A binder to this site on ATP phosphoribosyltransferase from Fusibacter faces a mixed chemical problem. Greasy side chains from a strand, a helix and nearby loops lie beside polar groups, which give up their water at a cost when covered.

Target sequence: MESITFALSKGRIAEAFLKAFDAEEAMTSRKLIVQVGNIKMIMVKPVDVPTYVANGVADIGVVGRDVILESGESFYELLEFPFSKCTLSIAGFDQNINLEAPMTIATKYPNICKQYFPLCKTIYLNGSVELAPILNLSDVIFDIVETGTTLRENGLSIIKDILTINPVLIANKSSYKFNQAQIDAVITQLNR

Starting binder: NEKEESEEKADEALETLKKLFKLAQERISEAGKKDPEAYKKGKAKLKKKMKNVFKIVGKQGGFSEEQKKKIKKEFEKIFKLLQ

A model of the two together, with the target as the first chain:
Amino acid sequence: MESITFALSKGRIAEAFLKAFDAEEAMTSRKLIVQVGNIKMIMVKPVDVPTYVANGVADIGVVGRDVILESGESFYELLEFPFSKCTLSIAGFDQNINLEAPMTIATKYPNICKQYFPLCKTIYLNGSVELAPILNLSDVIFDIVETGTTLRENGLSIIKDILTINPVLIANKSSYKFNQAQIDAVITQLNR
Amino acid sequence: NEKEESEEKADEALETLKKLFKLAQERISEAGKKDPEAYKKGKAKLKKKMKNVFKIVGKQGGFSEEQKKKIKKEFEKIFKLLQ
Repeated sequence: MESITFALSKGRIAEAFLKAFDAEEAMTSRKLIVQVGNIKMIMVKPVDVPTYVANGVADIGVVGRDVILESGESFYELLEFPFSKCTLSIAGFDQNINLEAPMTIATKYPNICKQYFPLCKTIYLNGSVELAPILNLSDVIFDIVETGTTLRENGLSIIKDILTINPVLIANKSSYKFNQAQIDAVITQLNR
Repeated sequence: NEKEESEEKADEALETLKKLFKLAQERISEAGKKDPEAYKKGKAKLKKKMKNVFKIVGKQGGFSEEQKKKIKKEFEKIFKLLQ
């Protein structure tokens, strides 16, 4: 029986997976590839999960919906996890800004941003996006907001919540078609 | 790992600052082509905002003293190019 390759990153989902397979000791491993029963786990950065799954290097993977949507890749979505929910939001200084008009948005997520604001110009920033409006280089930011503490300390506030983000189990479409029974067994184990 | 997460956050902030300072420099230079007084005012405004940015970055707690020196040196390089 061939192994199923599972791309994920360290964190709550990897911990839940390892617990479901009685392999919690692997959580402290420094190895990038860990075998757990019939599953070969590859530990990758979240941003790389869609690439590994889309190219078939991994049969399945788990990553936030923000990363999936930003990738532009197409997958089967097999499970949504009910924890670690957060919101992608527009934030800025001007609560009365016209979100229907052209504006410059600083964001880690230019692709999602352009889908929701097709007239926008984006400044891609890998983090600390709030610095852009502070420097008057963007009108607003588009980013994940959990508590809003960092926003408030810099004089920013949420203007509009755009979408809810949660972790999702994705599958390569060809892998699912050819290895459905093996992948479904993994899903069953995660749900018990 | 807390140390690795802190270093990644600091590296992200440094990359963001480099990109934003480059954009600010480009905006100041473009404005200066049409209005030399706009160049002078833009340069003065950027210097003020640099102090504010260092204050904000310091509050976030992500930078070592060595990284703060690197950010300051990058800003000074941008200012020299504007002279």

All structures and binding effects here come from computation, not experiment. Each round mutates the incumbent, the best design so far. Residues numbered up to 83 are the binder's, and those above 100 are the target's.

## Round 1

A13->K/T16->S/L20->A/K49->S alters two helices. L20 nestles among L125, L131, A132, L135 and L137, T16 hydrogen-bonds to the G127 backbone, A13 grazes S128, and K49 meets L135. How does the variant's affinity compare with the incumbent's?

Prediction: It falls far short, and no reliable binding arrangement emerges. Shrinking L20 plausibly leaves a hydrophobic gap, though the other mutations may contribute.

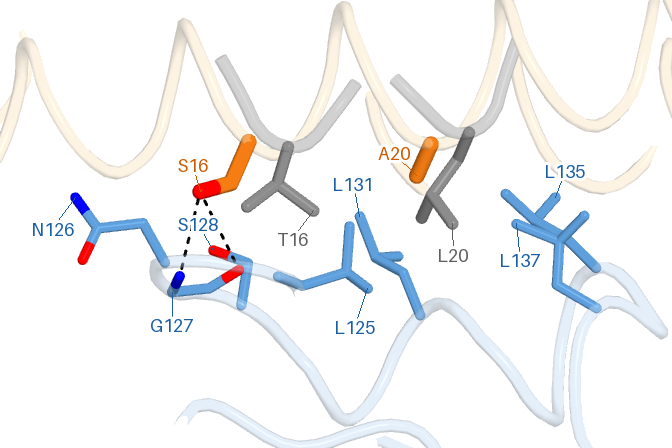
L20->A and T16->S near L125, G127 and L131, with old side chains gray, new ones orange and target residues blue. Only one of the repeated predictions is pictured each time, with dashes for its possible hydrogen bonds; the discussion ignores those that don't recur across predictions.

## Round 2

L23 rests against I123 and L137, and V53 against L135. Would L23->I/V53->A compromise the binder's hold?

Prediction: No, the hold probably tightens greatly, and this becomes the incumbent. I23 keeps I123 and A53 keeps L135, while T16 and V57 gain L131 and M50 gains L135. The smaller alanine may let the second helix settle closer, but neither mutation is tested alone.

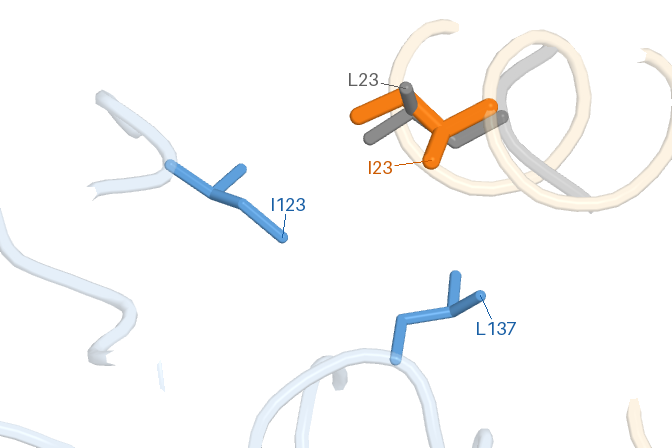
L23->I beside target I123 and L137.

## Round 3

R27 lies against L137 and hydrogen-bonds to its backbone, while A53 touches L135. Would R27->K/A53->V hurt binding?

Prediction: Yes, it is expected to hurt badly. K27 loses the bond and only brushes L137, while V53 touches L131 and L135. Lysine's shorter reach, valine's bulk or both could be responsible.

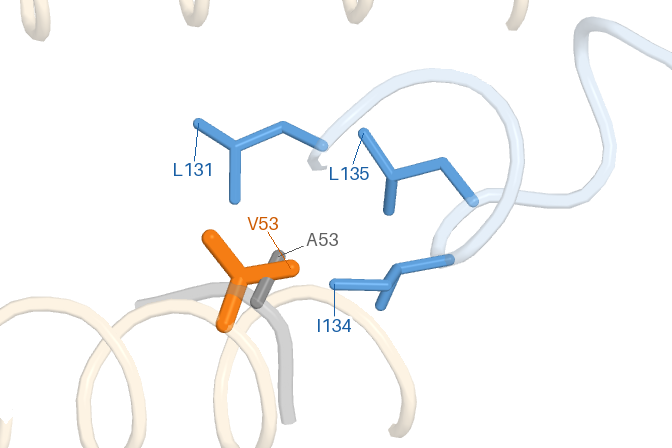
A53->V near target L131, I134 and L135.

## Round 4

L20 fills the target's leucine cluster, and Q60, in a loop, skims S128 and E130. How does L20->M/Q60->E compare with the incumbent?

Prediction: Its computed affinity is far lower, with no dependable pose. Flexible methionine may fill the cluster less snugly, and E60 may repel E130.

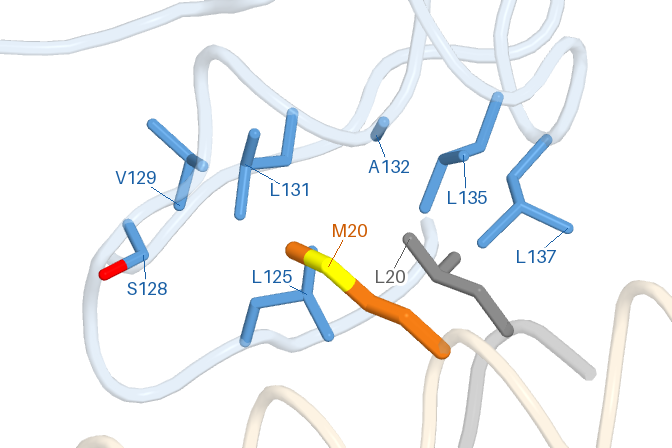
L20->M among target L125, L131, L135 and L137.

## Round 5

E12 sits against G127, and L20 in the leucine cluster. Is E12->D/L20->F likely to loosen the hold?

Prediction: Yes, probably severely, and the binder's placement becomes uncertain. Phenylalanine is hydrophobic too, so its shape may be the problem, although D12 could share the blame.

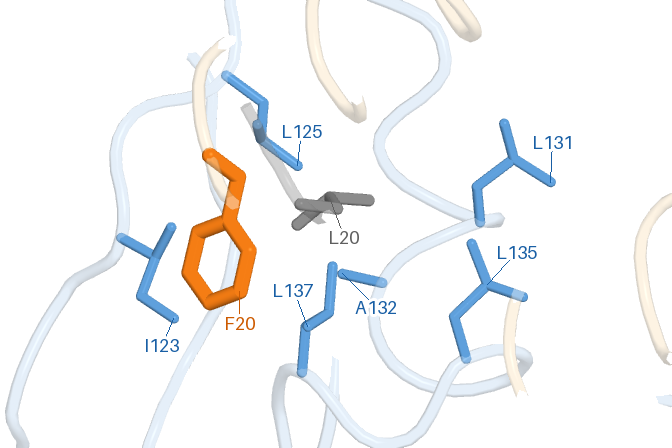
L20->F among target L125, L131, A132 and L135.

## Round 6

K19 hydrogen-bonds to the Y124 backbone and touches L125. I23 meets I123, I56 meets I134, and K45 has no lasting partner. Would K19->Q/I23->V/K45->H/I56->L hurt binding?

Prediction: Yes, it is predicted to hurt. These positions keep their packing partners, but Q19 lacks the Y124 bond. New hydrogen bonds from E12 to S128 apparently do not compensate for the changes.

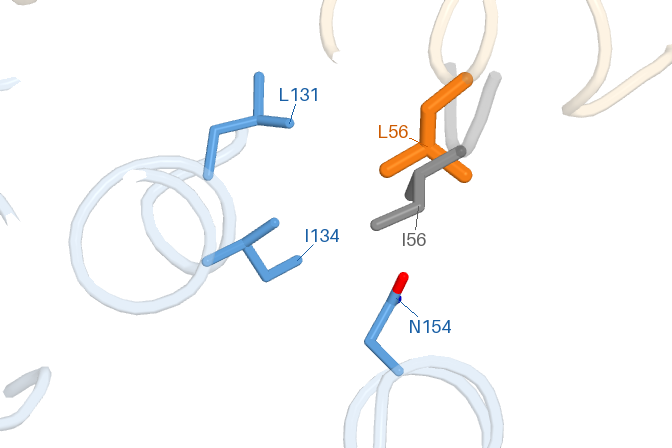
I56->L near target L131, I134 and N154.

## Round 7

E12 touches G127, I23 touches I123, A24 touches L137, and Q60 grazes S128 and E130. How does E12->Q/I23->V/A24->T/Q60->S measure up?

Prediction: Its modelled affinity falls far below the incumbent's. Q12 adds N126 and T24 keeps L137, but V23 scarcely reaches I123 and S60 disengages. L20 and K49 lose L135, and R27 stops packing against L137. Branched threonine may wedge the surfaces apart.

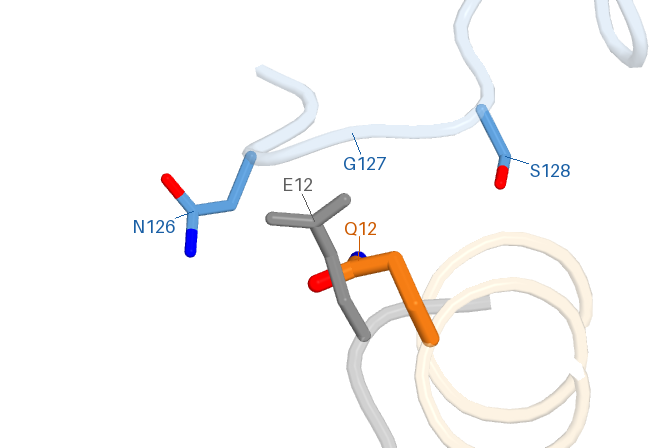
E12->Q beside target N126, G127 and S128.

## Round 8

E12 meets G127, A13 brushes S128, K19 bonds to Y124, and V57 covers L131. Would E12->Q/A13->V/K19->Q/V57->A compromise the hold?

Prediction: Yes, a weaker hold is expected. Q12 hydrogen-bonds to G127 and S128, Q19 keeps the Y124 bond, and V13 still brushes S128. However, A57 and T16 lose L131, suggesting that lost packing outweighs the added bonds.

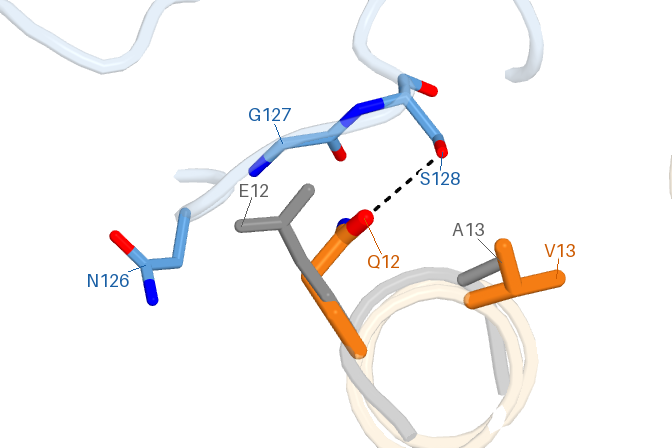
E12->Q and A13->V beside target N126, G127 and S128.

## Round 9

E12 contacts G127, L20 the leucine cluster, I23 the strand's I123, and M50 the helix's L135. Would E12->D/L20->F/I23->A/M50->I hurt binding?

Prediction: Yes, a large loss is computed, with no trustworthy pose. Trimming position 23 and branching position 50 do not rescue the pair from round 5.

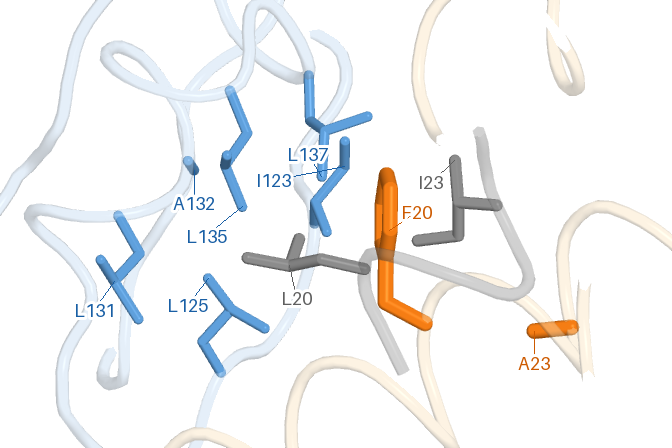
L20->F and I23->A near target I123, L125 and L137.

## Round 10

L17 leans on L131 and K49 on L135, while E15 skims N126 and Q60 skims S128 and E130. How does E15->N/L17->W/K49->S/Q60->S compare with the incumbent?

Prediction: It falls far short, without a well-defined complex. Tryptophan may be too large, or serine too short to cover L135.

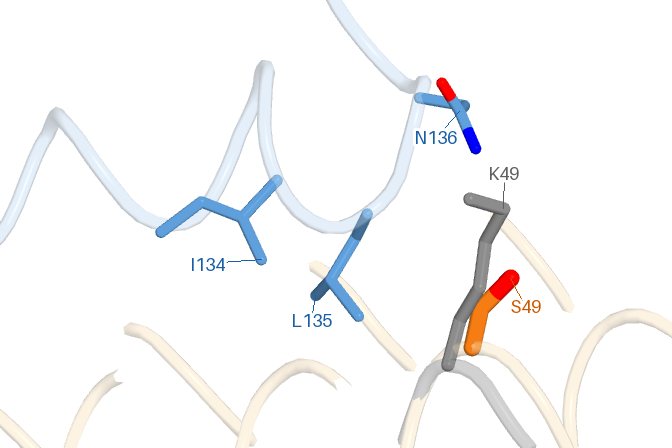
K49->S near target I134, L135 and N136.

## Round 11

L17 touches L131, and A24 touches L137. Is L17->F/A24->L likely to weaken the hold?

Prediction: Yes, the modelled hold weakens sharply. L24 reaches L135 as well as L137, but F17 leaves the target and M50 loses L135. The added bulk may disturb how the helices sit.

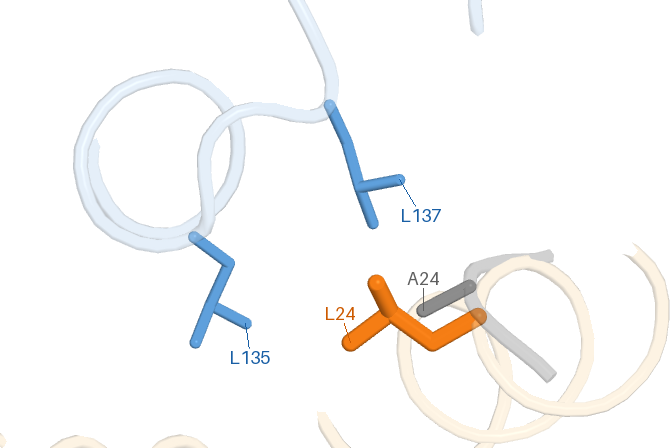
A24->L beside target L135 and L137.

## Round 12

E15 grazes N126, L17 meets L131, R27 bonds to L137, and K45 makes no stable contact. Would E15->K/L17->R/R27->H/K45->N hurt binding?

Prediction: Yes, it should hurt greatly, and no convincing pose is found. R17 may bring charge against greasy L131, and histidine may not reach the L137 backbone.

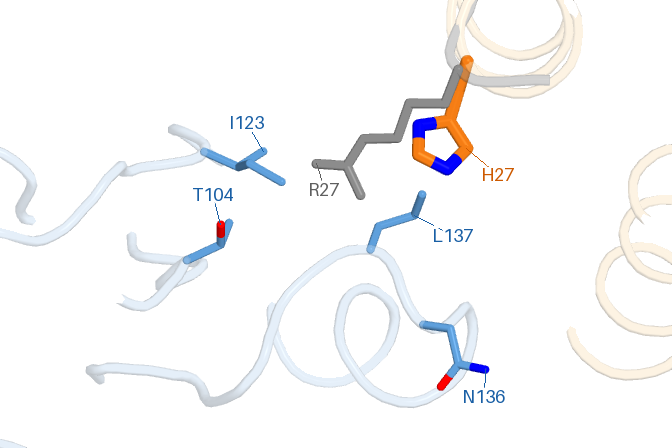
R27->H, overlaid on the incumbent's pose, near target I123, N136 and L137.

## Round 13

E12 rests on G127 and M50 on L135, while S29 and K41 have no regular target partners. How does E12->F/S29->A/K41->E/M50->L compare?

Prediction: It falls short of the incumbent. F12 shifts to N126, A29 and E41 stay uninvolved, and L50 hardly reaches L135. Methionine's longer reach may matter here.

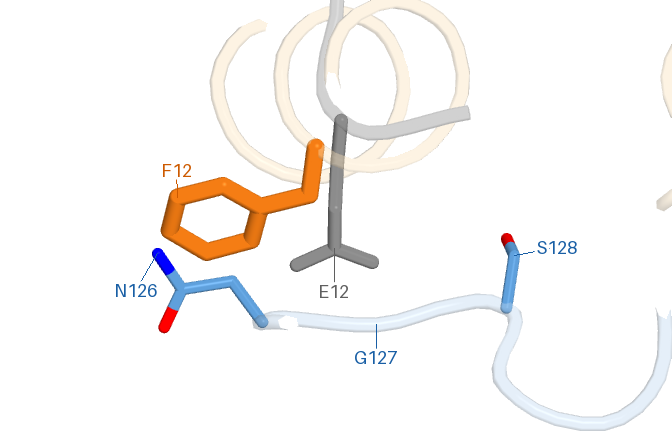
E12->F beside target N126, G127 and S128.

## Round 14

E12 touches G127, while K19 bonds to Y124 and lies along L125. Would E12->A/K19->Y compromise the hold?

Prediction: Unlikely; the computed hold stays about the same, and the incumbent remains. A12 meets N126 and Y19 meets I123. Aromatic packing may offset the lost hydrogen bond.

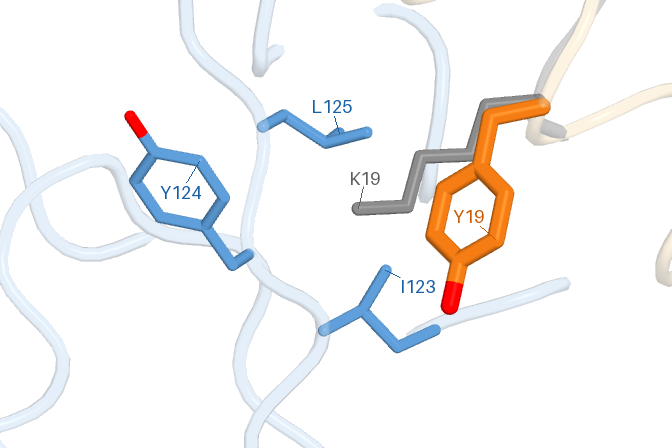
K19->Y near target I123, Y124 and L125.

## Round 15

T16 fits against L125, S128 and L131 and bonds to the G127 backbone, while R27 bonds to L137. Would T16->E/R27->K hurt binding?

Prediction: Yes, a severe loss is expected, with the pose unresolved. Charged glutamate probably suits threonine's snug niche poorly, but K27 also features in the large loss of round 3.

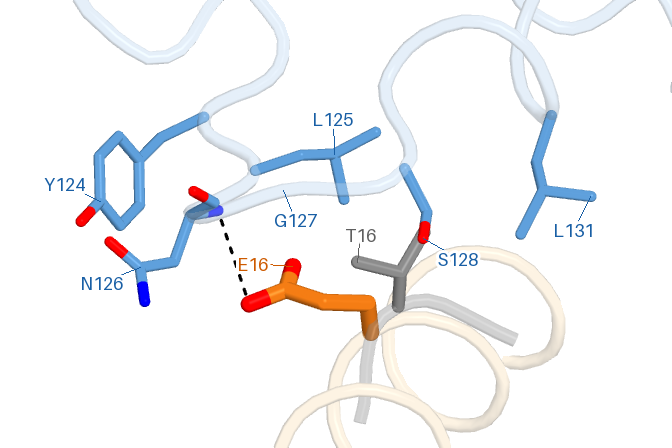
T16->E near target L125, G127, S128 and L131.

## Round 16

L17 touches L131 and L20 occupies the cluster, while E15 brushes N126 and Q60 brushes S128 and E130. How does E15->F/L17->R/L20->V/Q60->E fare against the incumbent?

Prediction: It falls far behind and cannot be placed reliably. A shorter V20 and a charged R17 could both undermine the hydrophobic center.

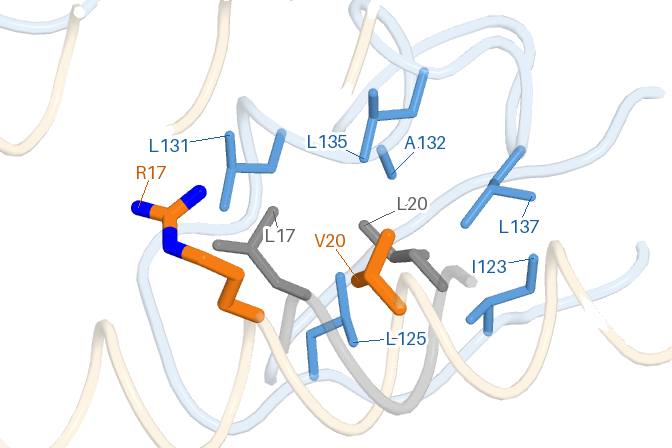
L20->V and L17->R near target L125, L131 and L135.

## Round 17

E12 meets G127, A13 grazes S128, and K49 lies on L135. E74, on the third helix, has no lasting target contact. Would E12->L/A13->L/K49->N/E74->T compromise the hold?

Prediction: No, the hold is predicted to tighten, making this the incumbent. L12 rests on N126, L13 brushes S128 and L131, N49 keeps L135, and T74 stays uninvolved. L17 and V57 lose L131, so the contacts do not readily explain the gain.

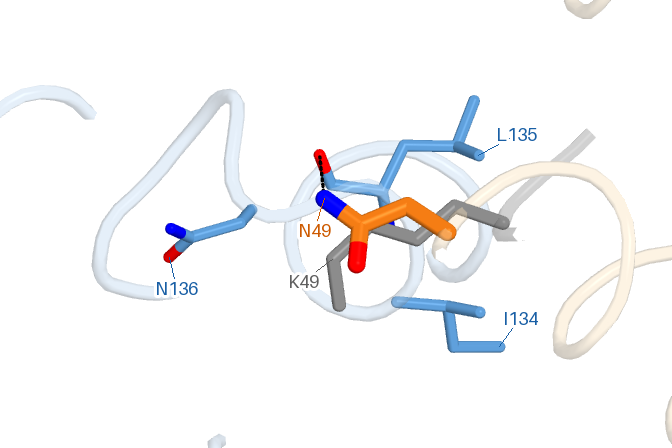
K49->N near target I134, L135 and N136.

## What the target wants

The best design combines the mutations of rounds 2 and 17 and is predicted to bind far better than the start: NEKEESEEKADLLLETLKKLFKIAQERISEAGKKDPEAYKKGKAKLKKNMKNAFKIVGKQGGFSEEQKKKIKKTFEKIFKLLQ

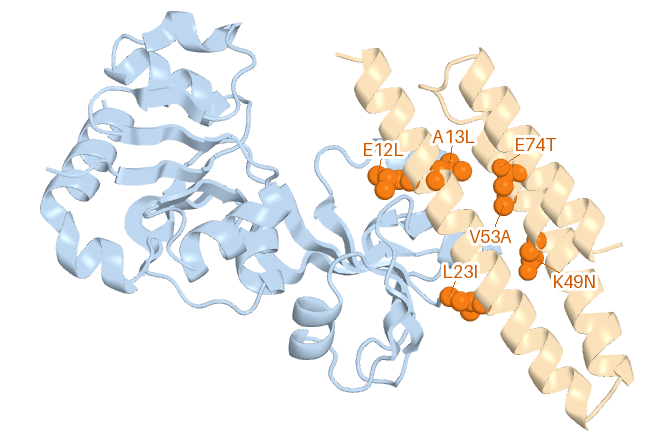
The final complex, with the target pale blue, the binder pale orange and side chains changed from the start as orange spheres.

The predictions favor leucine at binder position 20, inside the target's leucine cluster, and a small hydrogen-bonding threonine at 16 beside G127. A small A24 and a long R27 cover L137, N49 and M50 cover L135, I56 meets I134 and N154, and Q60 hydrogen-bonds to N154. I23 and A53 are favored as a pair, though neither is a main contact in the final model. Positions 12 and 19 appear more permissive.

The predictions disfavor variants that replace L20, put charge at 16, add charge or aromatic bulk at 17, enlarge A24 or shorten R27. These mutations always come with others, so each warning is an inference, but together they point to well-fitted hydrophobic packing over extra bulk or extra hydrogen bonds.